# A minibinder against a Clostridium cytoplasmic protein

The target was a cytoplasmic protein from Clostridium, or possibly one domain of it. Its binding site combined helices and loops bearing aromatic, aliphatic and acidic side chains.

Target sequence: MRTIQEASKHSIYNKKKVEKSSICGCYHCLNIFKPEEINSWMDEGRTAKCPKCDMDSVLGDISGYEINSQTLQVLNEYWFEIE

Starting 65-residue minibinder: SNHNKGYVKPVVVEELIEEYRELKRVYGVESKEVEKLIVKLRKEPTMSTFAKILNLVDEIEAAVQ

Computed backbone of the complex, before any changes:
């Protein structure tokens, strides 16, 4: 039910949802990881940063996005420039 | 362009800025906070700055409905 265009609303201020999630993904570097791997935060501790690339593009599975390679690739292509 | 430094695509950035400008034009609304964030977004289009603007623009849009 979530759109590609609204993803950024779910990747900021997401501490509570990320901590309740079983799995997280980053739509900048496409890595999938457990919430316990998150080691850095921003927005006064309210926003998760990716443990691999340090970007504020982390989604937990309870956000309503499927956390799999295909979904992260679709989000990546919309939001970020290709290298 | 720019190589990917984790910045939001320029076309996506410009679409959001135009959305705010349209609200200003049509409804006469202004937000100093959004305008400061747009200046920041143009210099460093991070996801965090983008999302903060998007949330504020959505609030403005809801208020004029």
């Amino acid at each position: 039910m979530r759109t590609i265009q609204e993803a950024s609303k779910h990747s900021i201020y997401n501490k509570k949802k990320v901590e309740k999630s079983s799995i997280c993904g980053c739509y900048h570097c496409l890595n999938i990881f457990k919430p316990e791997e998150i080691n850095s935060w921003m927005d006064e501790g309210r926003t998760a940063k990716c443990p691999k690339c340090d970007m504020d593009s982390v989604l937990g599975d309870i956000s309503g996005y499927e956390i799999n390679s295909q979904t992260l690739q679709v989000l990546n292509e919309y939001w970020f420039e290709i290298e | 362009s720019n190589h990917n430094k984790g910045y939001v695509k320029p076309v996506v950035v410009e679409e959001l800025i135009e959305e705010y400008r349209e609200l200003k034009r049509v409804y006469g609304v202004e937000s100093k906070e959004v305008e400061k964030l747009i200046v920041k977004l143009r210099k460093e289009p991070t996801m965090s700055t983008f999302a903060k603007i998007l949330n504020l623009v959505d609030e403005i849009e809801a208020a004029v409905q």

Initially, the binder's N-terminal loop and helix 1 lay along target residues E77 to E81, while helix 3 met a surface including target S8, K9, I12, D43 and D56. Every structure and effect reported here was computed by predicting and assessing the interface, and none was measured. Each variant was made from, and compared with, the best design so far, termed the parent.

## The N-terminal loop and the start of helix 3

For Y7->W + V8->I, computed binding was essentially unaltered. Position 7 only grazed target W79 and F80 with either ring, and isoleucine rested on target W79 as valine had. New helix 3 contacts with target Q5, K9 and D56 brought no evident benefit, and the starting design remained the parent.

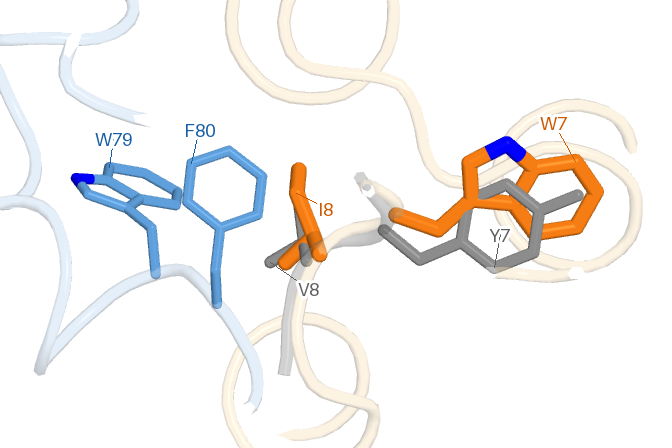
Y7->W + V8->I beside target W79 and F80, with old side chains in gray, new ones in orange and target residues in blue. Each close-up shows one of several predicted models, with close polar atoms joined by dashes; a bond that most other predictions lack is treated as absent in the text.

When introduced into the parent, E44->K + M47->P improved predicted binding. Position 44 had no persistent target contact before or after. Binder M47 had lain against target S8, Y27, W79 and F80, whereas proline met M55, D56 and F80, and neighboring binder S48 gained packing and a further hydrogen bond with target D56. Proline often suits the start of a helix and may have positioned S48, although neither mutation was tested alone. Both were carried forward.

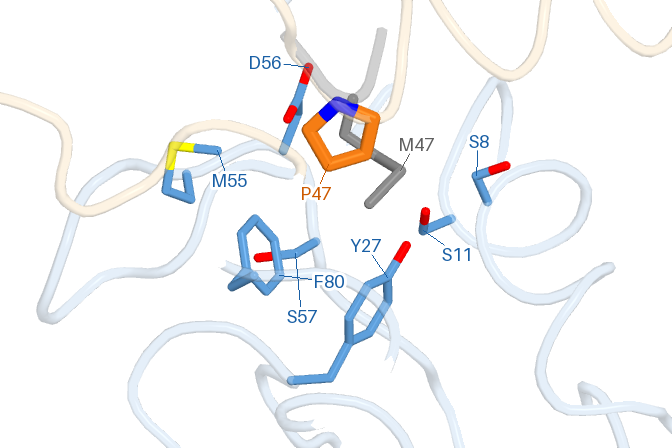
M47->P among target S8, Y27, M55, D56 and F80.

Per the model, binding after S48->Q + K52->R fell far below that of the parent. Binder S48 had hydrogen-bonded to target D56, binder K52 had formed a salt bridge with target D43, and both had touched target I12. The variant could not be placed reliably. Since arginine preserves the charge, crowding by glutamine seemed the likelier cause, but the effects were not separated.

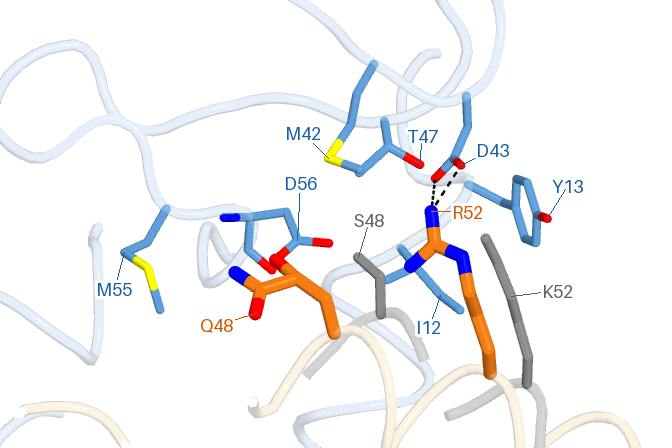
S48->Q + K52->R near target I12, D43 and D56.

## Around target W79 and D56

Once K9->M was introduced, the design became a much weaker predicted binder. Methionine kept the backbone pairing with target W79 but lost lysine's hydrogen bonds to the backbone of target E77 and Y78, along with its packing on Y78 and W79. Binder V12 also left target W79, and binder S48 lost its backbone hydrogen bond to target D56. The lysine's amino group probably anchored the loop at the end of the target helix, which methionine could not do.

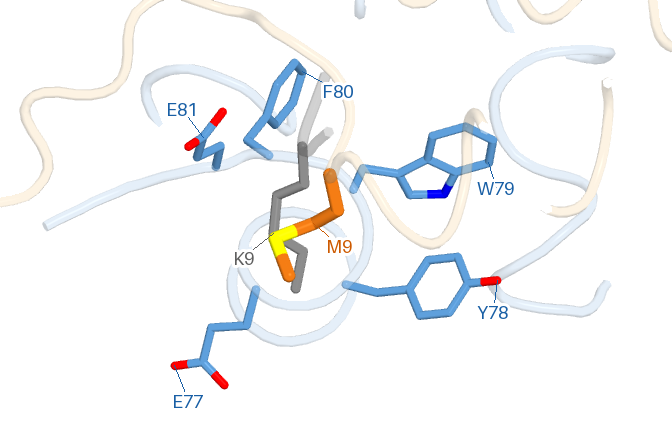
K9->M alongside target E77 to E81.

The computed result for G6->I + V12->W was far weaker binding. In the parent, the G6 backbone hydrogen-bonded to target H28, and V12 nestled against target Y78 and W79. No dependable arrangement emerged for the variant. Isoleucine may have restricted the loop, or tryptophan may have overfilled the space beside the target's rings.

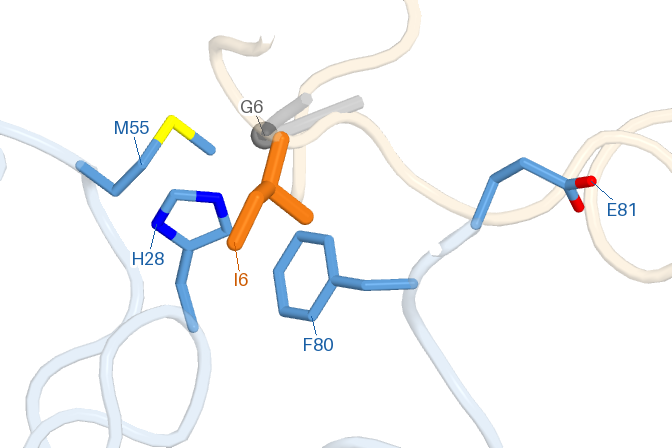
G6->I near target H28, M55, F80 and E81, with the variant superimposed on the parent's pose.

Introduced alone, S48->Y severely impaired modelled binding. Serine had fitted against target I12 while hydrogen-bonding to target D56, but with tyrosine the binder's position became uncertain. A hydroxyl was apparently insufficient when carried on a long, bulky side chain.

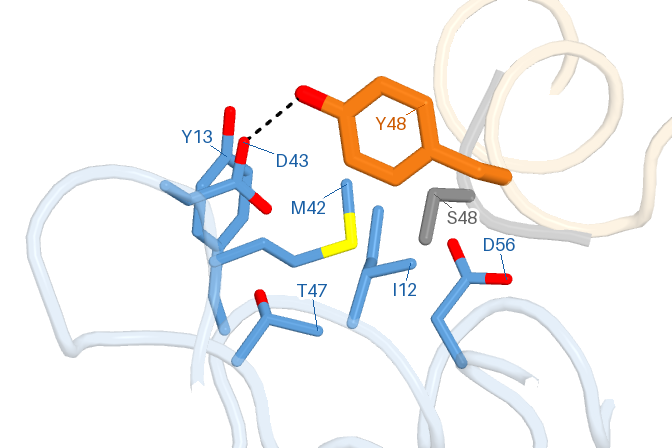
S48->Y near target I12, Y13, D43 and D56.

Predicted binding after Y7->A + K9->M moved sharply downward. Binder Y7 had only skimmed the target, whereas binder K9 had engaged target E77 to E81, and the variant yielded no trustworthy complex. The earlier result for K9->M alone suggested that it could account for the decline, leaving alanine's effect unknown.

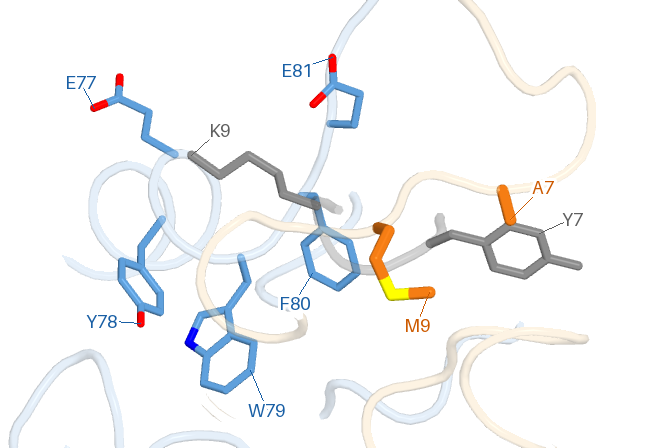
Y7->A + K9->M beside target E77 to E81, with the variant superimposed on the parent's pose.

## The binder's N-terminal segment and the face of helix 3

With S1->Y in place, the design became a weaker binder in the prediction. Serine had touched target E83, while tyrosine found no lasting partner. Losing that contact may have mattered, although chain ends are often mobile and this explanation remained tentative.

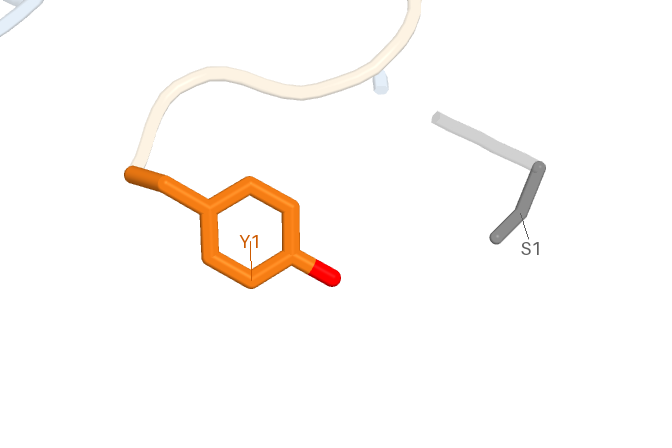
S1->Y with the parent superimposed on the variant's pose and no target residue near enough to draw.

For G6->S + V8->F, the calculation gave weaker binding. Serine hydrogen-bonded to target H28, as the glycine backbone had, and phenylalanine reached target F80 as well as W79. Binder Y7 gained contacts with target E81 and I82, while binder K9 lost its hydrogen bond to the target Y78 backbone. These mixed changes did not clearly explain the decline.

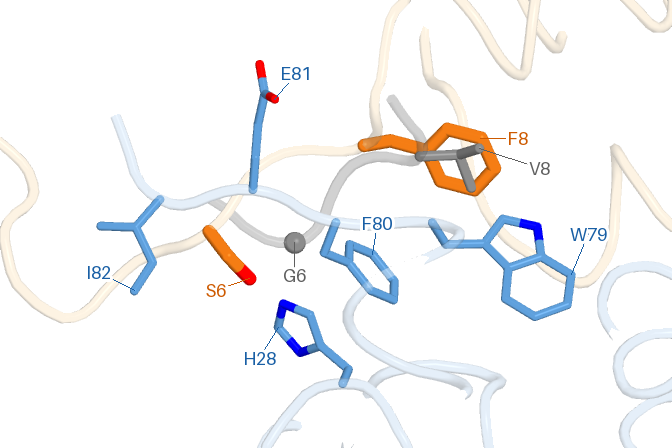
G6->S + V8->F near target H28, W79 and F80, with the parent superimposed on the variant's pose.

Placed in helix 3, A51->Y greatly impaired predicted binding. Alanine's methyl group had sat against target S8 and I12, and the variant had no well-defined binding mode. The helix probably approached the target too closely here to admit an aromatic ring.

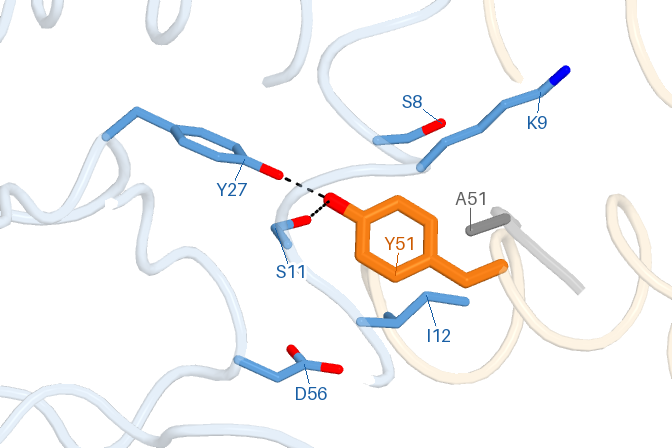
A51->Y among target S8, K9, S11 and I12.

According to the model, binding after Y7->R moved upward relative to the parent. Like tyrosine, arginine merely brushed target W79, F80 and E81, and binder K9 lost its packing on target W79 and its hydrogen bond to the target Y78 backbone. Direct contacts thus did not explain the gain, although a positive charge may have suited the nearby acidic target residues E81 and E83. This variant became the parent.

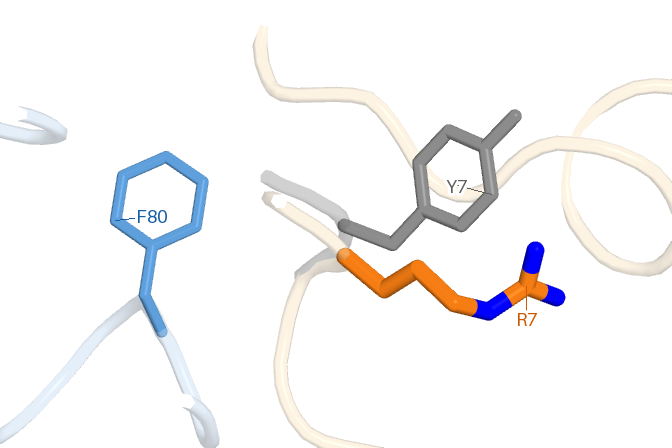
Y7->R beside target F80.

## Helices 1 and 3 and the N-terminal loop

Once R7->Y + P47->M restored the starting residues at these positions, the design became a far weaker predicted binder. Position 7 stayed peripheral. Proline had contacted target Y27 and F80 in this parent, and methionine added S8 and W79, but binder S48 lost its packing and side-chain hydrogen bond with target D56. This fitted the idea that proline positioned S48, though removing the favorable arginine probably contributed too.

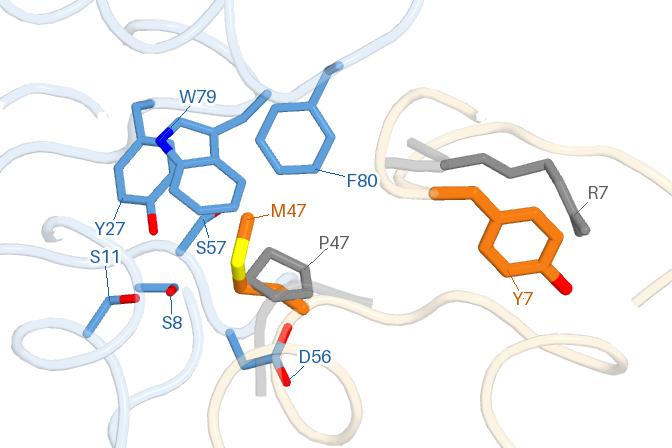
R7->Y + P47->M with target S8, Y27, D56, W79 and F80.

When introduced together, H3->A + S48->I strongly impaired computed binding. Binder H3 had lacked a stable target contact, whereas S48 had engaged target I12 and D56. The variant's placement was unreliable. Branched, nonpolar isoleucine cannot reproduce serine's side-chain hydrogen bond, making it the more plausible cause, though it was not tested separately.

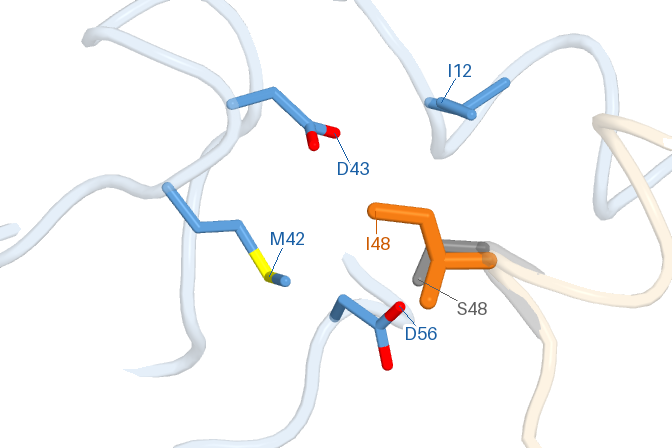
S48->I near target I12, M42, D43 and D56.

In the model, binding after P10->E rose above that of the parent. Proline had rested against target E81, and glutamate instead hydrogen-bonded to it through the backbone, despite bringing like charges together. Binder N4 gained packing on target E81 and a hydrogen bond to the target I82 backbone, and binder K5 reached target E83. The benefit may have come from supplying the backbone NH that proline lacks, rather than from the acidic side chain. The mutation was carried forward.

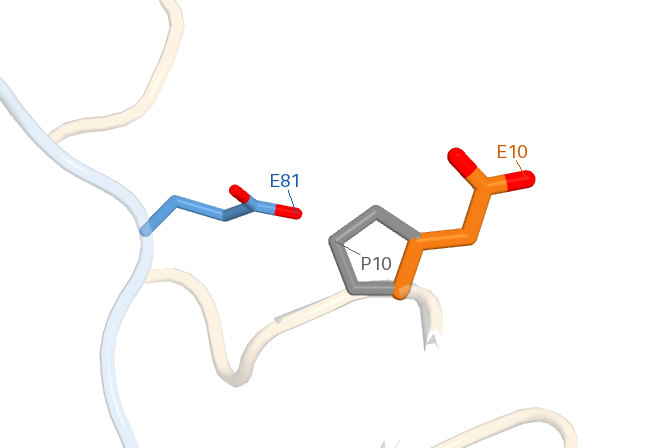
P10->E beside target E81.

With V12->F + K52->F introduced, the design was predicted to be a much weaker binder. Position 12 still contacted target Y78 and W79. At position 52, phenylalanine lay against target I12, Y13 and D43 but forfeited the salt bridge to D43. Binder K9 regained its hydrogen bond to the target Y78 backbone, while binder N4 and K5 lost their hold on target E81 to E83. The missing charge pair, the added bulk or both may have been responsible.

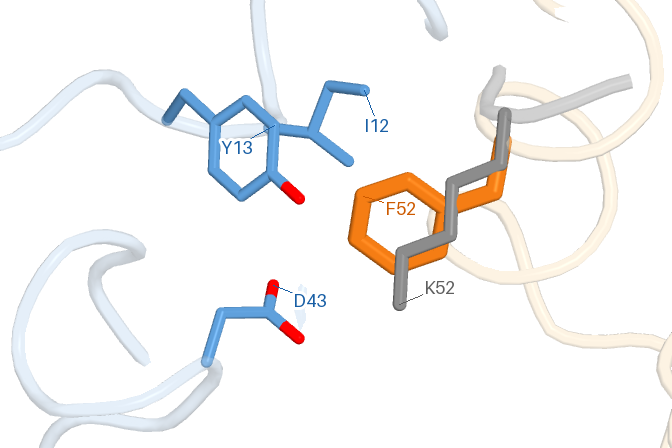
K52->F near target I12, Y13 and D43.

For P47->H, computed binding was far weaker. Histidine retained proline's contacts with target Y27 and F80, added S8, D56 and S57, and hydrogen-bonded to Y27 and D56. However, binder V8 came away from target W79 and binder S48 from target I12. The larger residue may have made its local contacts at the expense of the wider fit.

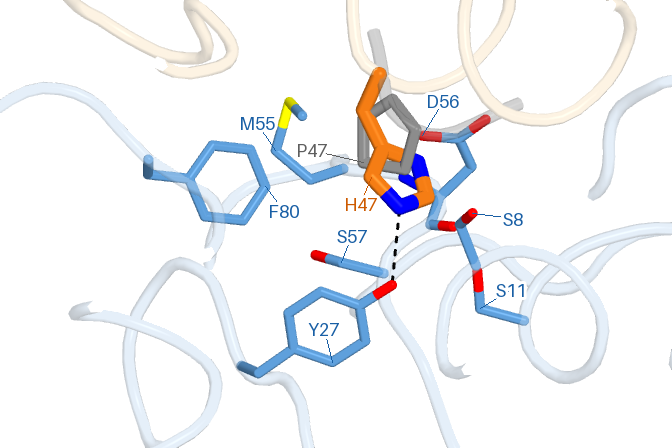
P47->H among target S8, Y27, D56, S57 and F80.

## The interface as a whole

The best design carried Y7->R + P10->E + E44->K + M47->P. Its complex was modelled with confidence, and its predicted binding was far better than that of the starting design.

Final sequence: SNHNKGRVKEVVVEELIEEYRELKRVYGVESKEVEKLIVKLRKKPTPSTFAKILNLVDEIEAAVQ

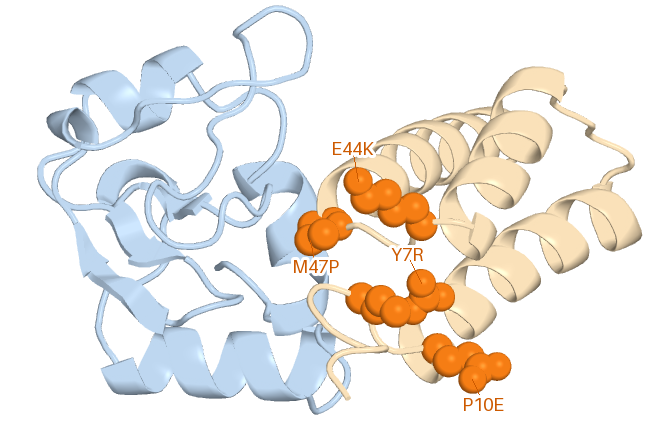
The final complex, with the target in pale blue, the binder in pale orange and side chains that differ from the start as orange spheres.

The predictions favored a binder loop running along target E77 to E83, with lysine at position 9 to hydrogen-bond to the target backbone and compact hydrophobic residues at positions 8 and 12 against target W79. Arginine was preferred to tyrosine at position 7, and glutamate to proline at position 10. In the final complex, both bonded to target E81 through their backbones, while binder G6 did so to target H28 and E83.

On helix 3, the predictions favored proline at position 47 against target Y27 and F80, a small hydrogen-bonding serine at 48 for target D56, and alanine at 51 against target S8 and I12. Salt bridges from binder K52 to target D43 and from binder D58 to target K9 were retained, although D58 was never varied. The changes to avoid, by these predictions, were larger side chains at binder positions 47, 48 and 51 and loss of the amino group at 9. Added bulk at 6 and 12 and loss of the charge at 52 also appeared unfavorable, but were seen only in paired mutations.